# Side-chain replacements in a minibinder against a thioesterase-like protein

The target was a fluoroacetyl-CoA-specific thioesterase-like domain-containing protein from Tritrichomonadida, possibly a single domain of it. Its binding site combined a phenylalanine-rich helical surface with neighbouring strands and loops, bordered by charged residues.

Target sequence: MNDVAKSENNFKNVIILNFRIFFYRFRTRMQDSIGKAIMKVSNRDLAPVMKTGIVNVLSTAKLSALMEQASCSALETACFISGQTSVAATMKLHHRRPSPIGANVTAIARVTDIDKDGIHFEIEAFDESGLIGTALHTRVFVNKDLFERKCYDSARLAQLIE

The starting design was a 65-residue minibinder that met this site with two helices.

Starting sequence: MKRKRKLTEEELDALFDELEKEMEEIVDEFMRNPDPGSPEAKARFAAAMDRVYARLFAILIRNNQ

In silico complex, binder last:
Amino acid sequence: MNDVAKSENNFKNVIILNFRIFFYRFRTRMQDSIGKAIMKVSNRDLAPVMKTGIVNVLSTAKLSALMEQASCSALETACFISGQTSVAATMKLHHRRPSPIGANVTAIARVTDIDKDGIHFEIEAFDESGLIGTALHTRVFVNKDLFERKCYDSARLAQLIE
Amino acid sequence: MKRKRKLTEEELDALFDELEKEMEEIVDEFMRNPDPGSPEAKARFAAAMDRVYARLFAILIRNNQ
Repeated sequence: MNDVAKSENNFKNVIILNFRIFFYRFRTRMQDSIGKAIMKVSNRDLAPVMKTGIVNVLSTAKLSALMEQASCSALETACFISGQTSVAATMKLHHRRPSPIGANVTAIARVTDIDKDGIHFEIEAFDESGLIGTALHTRVFVNKDLFERKCYDSARLAQLIE
Repeated sequence: MKRKRKLTEEELDALFDELEKEMEEIVDEFMRNPDPGSPEAKARFAAAMDRVYARLFAILIRNNQ
């Protein structure tokens, strides 16, 4: 067996082993479908600085971004292929309590289902006062390069018609 | 909300065996590709593997709720 054939056997064996490890890891622990993201609220995260309002508290837009980060973290254990990623499709966010500058905010996202519409998440966010928000979120798997190319090709075509 | 019956350990093992065979076929097909470095070949390979992972992941999440 030459070095090229040996490398190809190793490639397949690694992929199958990773798939098997994924199965046994998730079979025994429900918490493996959870992602987490943390921030400390700074001046740049406040509504006036983000131009999303005039009240000097954490912007809902920034909380939404943190929730997306938590969702991406949950998917890191499910996506192992170079070039595969996800894009946000929907977010239904309930921002229940304001957080002041200096608050430590944690978002925790759990994958609840995967179907034809994409990947579904339930997300909770907390600060020192307790629960500050909840969301239902969906993301779609895409290949980064193909998704970007289609976007820019469509934009170029639209300008040519004008 | 639709709730499906929880799979037994034997049913889950059998499902995994079928998905593992699908994964082996996906890898074998990719390795037979005359131009495996092309973006299209890589994208098809990644998408095929992702579908198998997604199916297994969805079943495991539902089965552990």

All structures and binding effects described here were computed and would need experimental confirmation. Each mutant was made by replacing binder residues in the running best, initially the starting design.

## Methionine 31 to arginine, tyrosine 53 to isoleucine, leucine 56 to methionine, arginine 62 to glutamine

Binder Met31 touched target Glu8, and binder Arg62 paired with target Asp113. Binder Tyr53 and Leu56 both lay against target Phe19 and Phe22, with the tyrosine also hydrogen-bonded to the Phe19 backbone. Predicted affinity decreased relative to the running best. The mutant could not be placed reliably; losing the tyrosine's ring and hydroxyl was one possible cause.

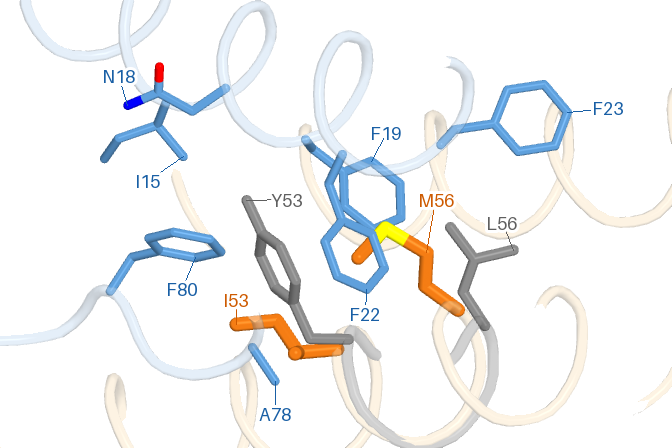
Tyrosine 53 to isoleucine and leucine 56 to methionine, overlaid on the earlier pose near target Phe19, Phe22 and Phe23, with old side chains gray, new ones orange and target residues blue. The close-ups each come from a single predicted structure, whose polar contacts are dashed; the text counts only contacts that most of the models share.

## Glutamate 9 to glycine, glutamate 20 to arginine, glutamate 24 to tryptophan, aspartate 28 to glutamate

Binder Glu20 and Asp28 formed salt bridges with target Arg20 and Lys12, respectively. Binder Glu24 rested on target Lys12 and Ile16, while binder Glu9 grazed target Arg27. The mutant was predicted to engage the target less strongly than the running best did. Its placement was uncertain, but removing acidic groups opposite a basic surface plausibly contributed.

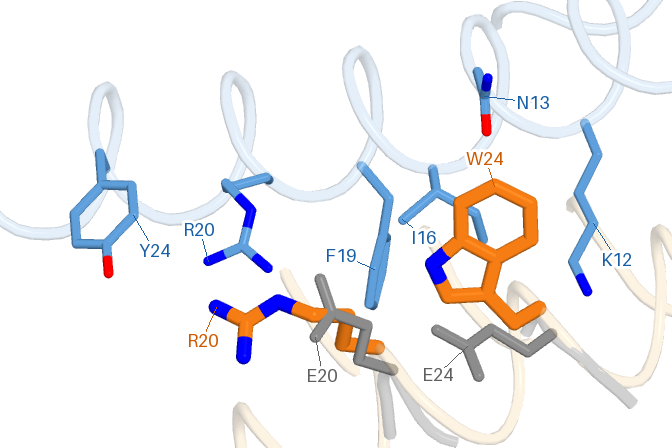
Glutamate 20 to arginine and glutamate 24 to tryptophan, overlaid on the earlier pose near target Lys12, Ile16 and Arg20.

## Aspartate 50 to threonine, alanine 54 to glutamine, leucine 60 to isoleucine

Binder Asp50 touched target Phe141, binder Ala54 just reached target Ile114, and binder Leu60 contacted target Phe23, Phe26 and Arg27. Introduced together, the replacements improved predicted binding and were carried forward.

The new Thr50 hydrogen-bonded to target Gln84. Binder Gln54 met target Ile114 and Phe141 and bonded to the Asp115 backbone, while binder Ile60 kept both phenylalanine contacts. The added hydrogen bonds may have outweighed a lost salt bridge between binder Glu40 and target Arg149, although no single replacement could be credited.

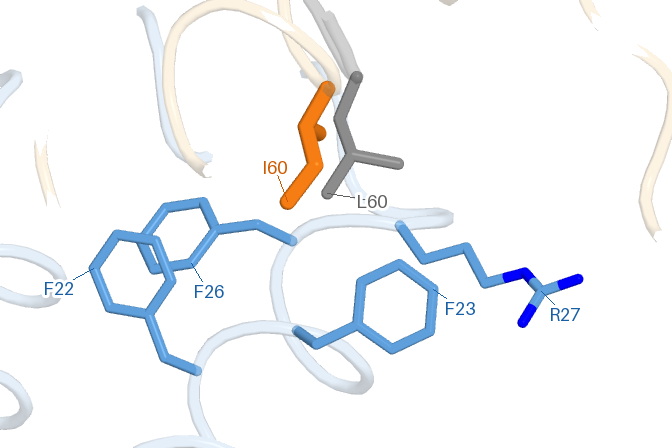
Leucine 60 to isoleucine beside target Phe22, Phe23, Phe26 and Arg27.

## Phenylalanine 16 to serine

Serine replaced binder Phe16, whose ring sat against target Phe19, Arg20 and Phe23. The computed effect on affinity was strongly detrimental. No dependable pose emerged, but a small polar side chain probably left this aromatic patch uncovered.

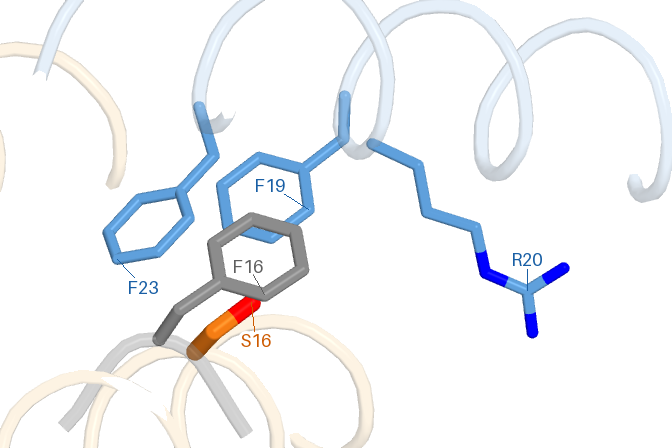
Phenylalanine 16 to serine beside target Phe19, Arg20 and Phe23.

## Isoleucine 60 to serine

Binder Ile60 lay against target Phe23 and Phe26. Serine at this position was notable because it greatly impaired predicted binding. The geometry remained unresolved, but the site likely needed the nonpolar bulk that both leucine and isoleucine had supplied.

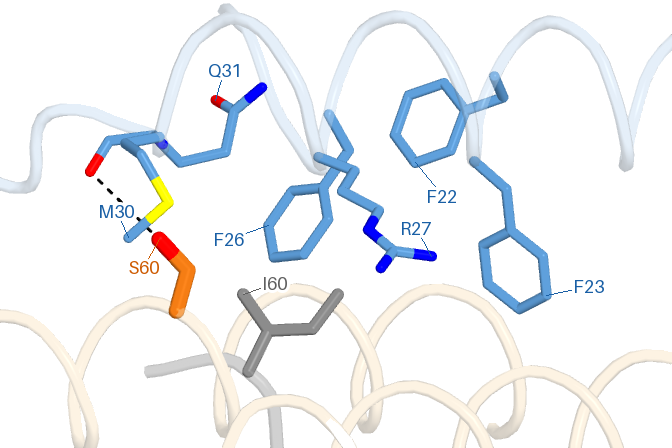
Isoleucine 60 to serine near target Phe22, Phe23 and Phe26.

## Leucine 12 to phenylalanine

Phenylalanine replaced binder Leu12, which touched target Phe23. Computed against the running best, the outcome was negative for binding. Without a trustworthy pose, a poor fit of the larger, rigid ring could only be suspected.

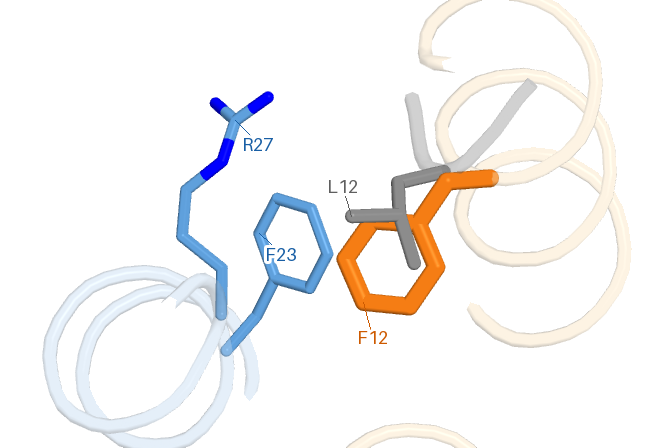
Leucine 12 to phenylalanine beside target Phe23 and Arg27.

## Aspartate 28 to asparagine, tyrosine 53 to phenylalanine, alanine 58 to methionine

Binder Asp28 paired with target Lys12, and binder Ala58 touched target Ile114. Binder Tyr53 contacted target Phe19, Phe22 and Ser82 and bonded to the Phe19 backbone. Predicted affinity fell far below that of the running best, and the mutant could not be positioned with confidence. The lost charge, the missing hydroxyl or crowding at position 58 could each have contributed.

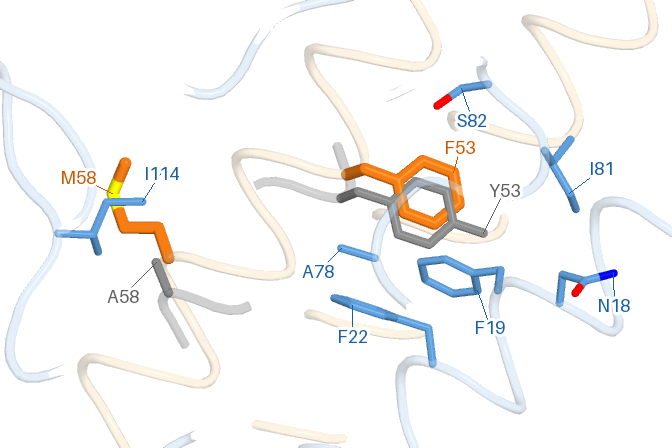
Tyrosine 53 to phenylalanine and alanine 58 to methionine near target Phe19, Phe22, Ser82 and Ile114.

## Isoleucine 61 to phenylalanine

Binder Ile61 touched only target Val111. The phenylalanine mutant was predicted to engage the target more strongly and became the running best. Its ring spread across target Val111, Thr112, Asp113 and Ile114, and binder Ile60 gained contact with target Phe22. The broad, flat side chain probably covered this strand better than the branched one had.

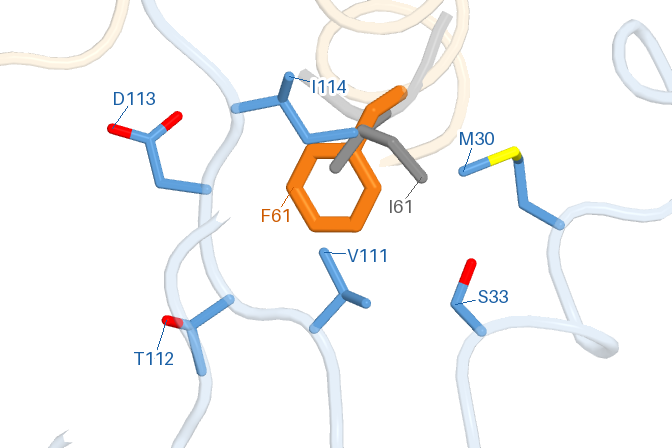
Isoleucine 61 to phenylalanine beside target Met30 and Val111 through Ile114.

## Leucine 12 to methionine, phenylalanine 16 to glycine, leucine 56 to asparagine, arginine 62 to glutamate

Binder Leu12, Phe16 and Leu56 all touched target Phe23, and the latter two also met target Phe19. Binder Arg62 no longer had a stable partner. The replacements severely impaired predicted binding and left the pose uncertain. Stripping nonpolar cover from the target's phenylalanines was the likely cause, consistent with the serine result at position 16.

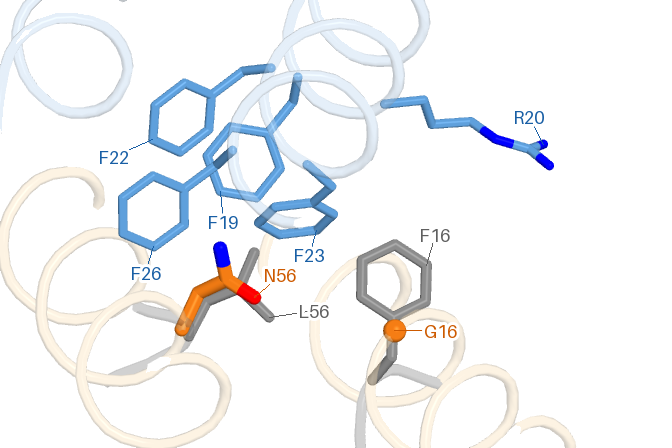
Leucine 56 to asparagine and phenylalanine 16 to glycine near target Phe19, Phe22 and Phe23.

## Threonine 50 to serine

Binder Thr50 hydrogen-bonded to target Gln84 and leaned on target Phe141. The computed effect of serine on affinity was beneficial, and it was retained. Ser50 kept the Gln84 bond and added one to the backbone of target Asn143, while binder Phe57 reached target Ile119. Removing the methyl group may have let the hydroxyl approach both polar partners.

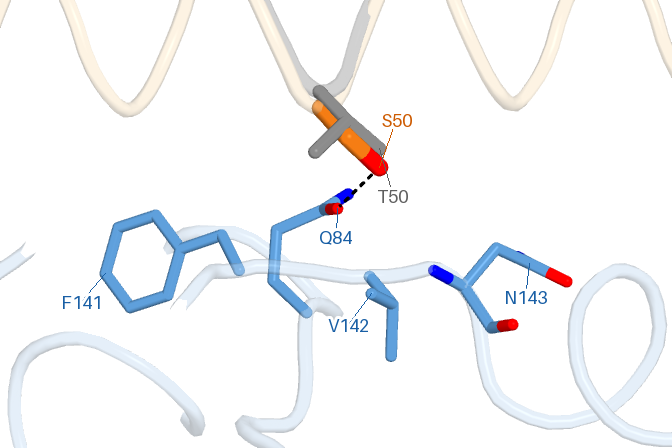
Threonine 50 to serine beside target Gln84, Phe141 and Asn143.

## Asparagine 64 to methionine

Binder Asn64 rested on target Met30. Methionine here was instructive because it impaired predicted binding, even though it extended the contact to target Arg29 and Gln31. The contacts did not explain the loss.

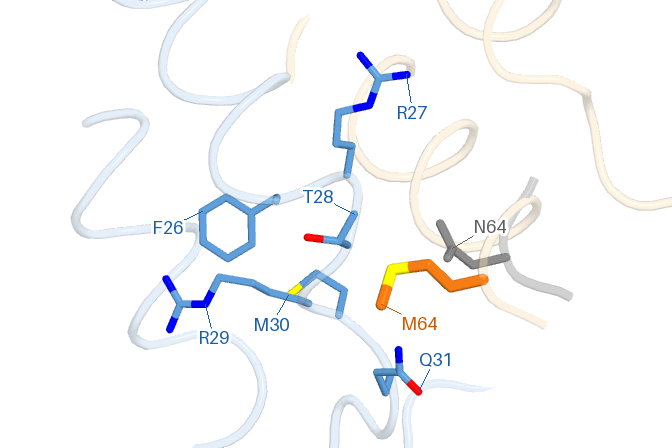
Asparagine 64 to methionine near target Arg29, Met30 and Gln31.

## Methionine 23 to leucine, serine 50 to threonine, asparagine 64 to methionine

Binder Met23 contacted target Ile15, Ile16 and Phe19. Binder Ser50 bonded to target Gln84 and Asn143, and binder Asn64 touched target Met30. Against the running best, the computed outcome was negative for binding. Binder Leu23 and Met64 kept the same partners, but Thr50 lost the Asn143 bond. The replacements at positions 50 and 64 were the likelier causes, since each residue had fared worse in a single comparison.

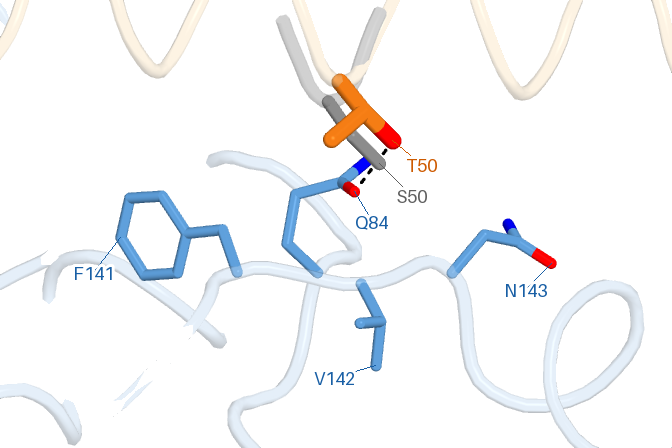
Serine 50 to threonine beside target Gln84, Phe141 and Asn143.

## Alanine 43 to isoleucine

Binder Ala43 only brushed target Leu146. With isoleucine, predicted affinity roughly matched the running best, which stayed unchanged. Ile43 made fuller contact with that leucine, but extra nonpolar packing here apparently added little.

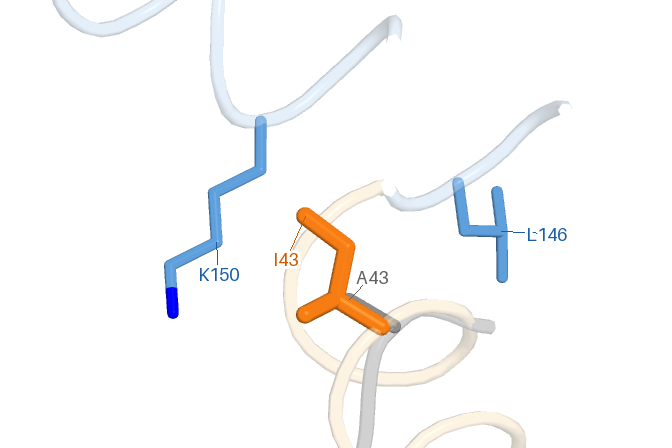
Alanine 43 to isoleucine beside target Leu146 and Lys150.

## Alanine 58 to phenylalanine

Binder Ala58 sat against target Ile114. The phenylalanine mutant was predicted to engage the target far less strongly than the running best did. The ring also reached target Asp115, but binder Ser50 lost its bond to target Asn143, and binder Phe57 lost contact with target Leu75. Bulk here probably shifted the helix, a reading compatible with the earlier mutant containing Met58.

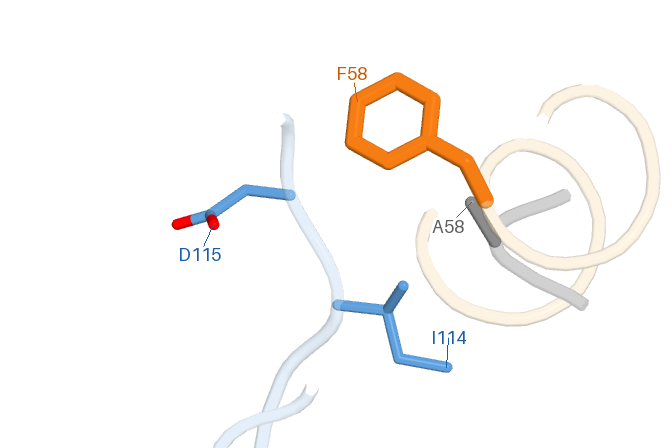
Alanine 58 to phenylalanine beside target Ile114 and Asp115.

## Methionine 23 to leucine, glutamate 25 to glutamine, alanine 43 to glutamate, asparagine 63 to serine

Binder Met23 lay against target Ile15, Ile16 and Phe19, whereas binder Glu25 had no lasting contact. Binder Ala43 and Asn63 grazed target Leu146 and Arg27, respectively. Together, the replacements improved predicted binding, and all were carried forward.

Binder Glu43 formed a salt bridge with target Lys150. Binder Leu23 kept the methionine's partners, and Gln25 and Ser63 had no consistent ones. The new charge pair was the most plausible source of the gain, although it was not tested alone.

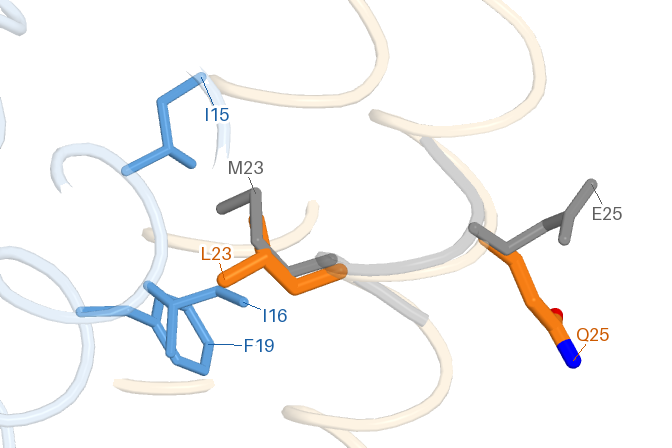
Methionine 23 to leucine and glutamate 25 to glutamine, with target Ile15, Ile16 and Phe19.

## Glutamine 54 to leucine, leucine 56 to alanine, phenylalanine 57 to alanine, arginine 62 to glutamine

Binder Gln54 bonded to the backbones of target Asp115 and Phe141, and binder Leu56 covered target Phe19, Phe22 and Phe23. Binder Phe57 filled a pocket that included target Phe22, Phe26, Leu75, Ile114 and Ile119, while binder Arg62 lacked a regular partner. The computed effect on affinity was strongly detrimental.

Binder Leu54 lost both hydrogen bonds, and Ala56 no longer reached target Phe22. Binder Ala57 retained only target Phe26 and Ile114. These combined losses probably far outweighed a new bond from binder Gln62 to the target Ile114 backbone.

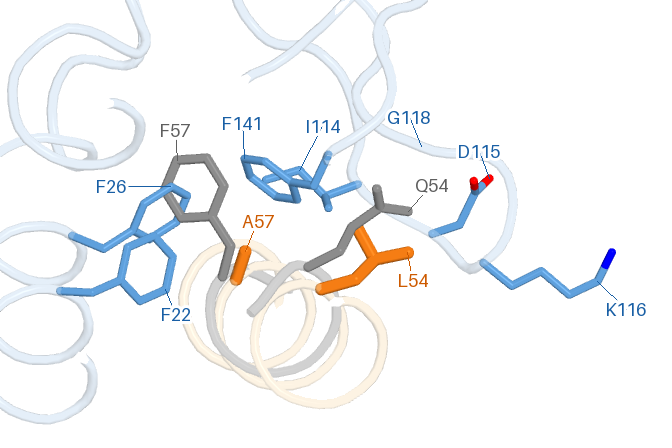
Phenylalanine 57 to alanine and glutamine 54 to leucine near target Phe22, Phe26, Ile114, Asp115 and Phe141.

## Phenylalanine 16 to serine

Serine was introduced again at binder Phe16, which still contacted target Phe19, Arg20 and Phe23. The repeat was informative because it, too, greatly impaired predicted binding. No reliable pose was obtained, but the gains elsewhere apparently could not compensate for losing this ring.

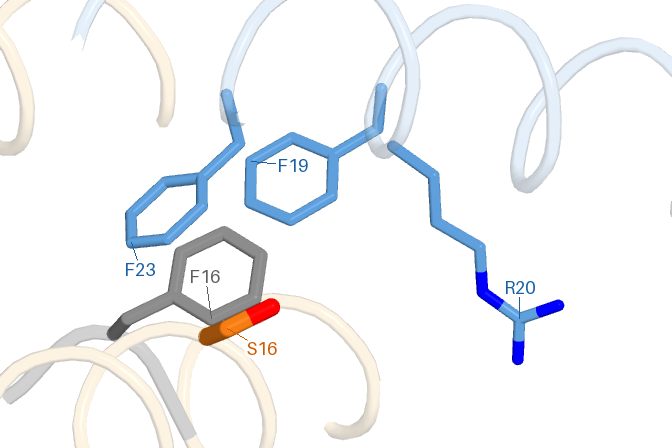
Phenylalanine 16 to serine, with target Phe19, Arg20 and Phe23.

## The overall best design

The best design contained Leu23, Gln25, Glu43, Ser50, Gln54, Ile60, Phe61 and Ser63 in place of the starting residues. Its interface was modelled with confidence, and its predicted binding was far better than that of the starting design.

Final sequence: MKRKRKLTEEELDALFDELEKELEQIVDEFMRNPDPGSPEAKERFAAAMSRVYQRLFAIIFRSNQ

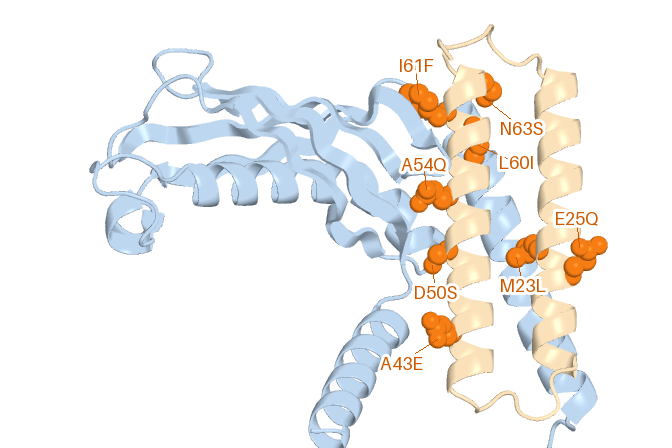
The final complex, with the target pale blue, the binder pale orange and side chains that differ from the start as orange spheres.

## What the target wanted from a binder

The predictions favored a continuous nonpolar face against target Phe19, Phe22, Phe23 and Phe26. On the binder, the clearest evidence supported an aromatic ring at position 16, a branched aliphatic residue at 60, and phenylalanine at 61 over the adjacent strand. Binder Tyr53, Leu56 and Phe57 also appeared central, although they were replaced only in combinations.

Around this core, the predictions favored well-placed polar groups: a small hydroxyl side chain at binder position 50 and, less certainly, a glutamine at 54, both reaching the target backbone. Acidic residues at binder positions 13, 20, 28 and 43 complemented target Arg27, Arg20, Lys12 and Lys150, respectively, though none was tested alone.

The predictions disfavored small or polar residues in the binder's nonpolar face, bulk at 58, phenylalanine at 12, methionine at 64 and, probably, loss of acidic groups facing the target's basic residues. Additional contact did not by itself improve predicted binding; the size and chemistry of each side chain also had to suit its site.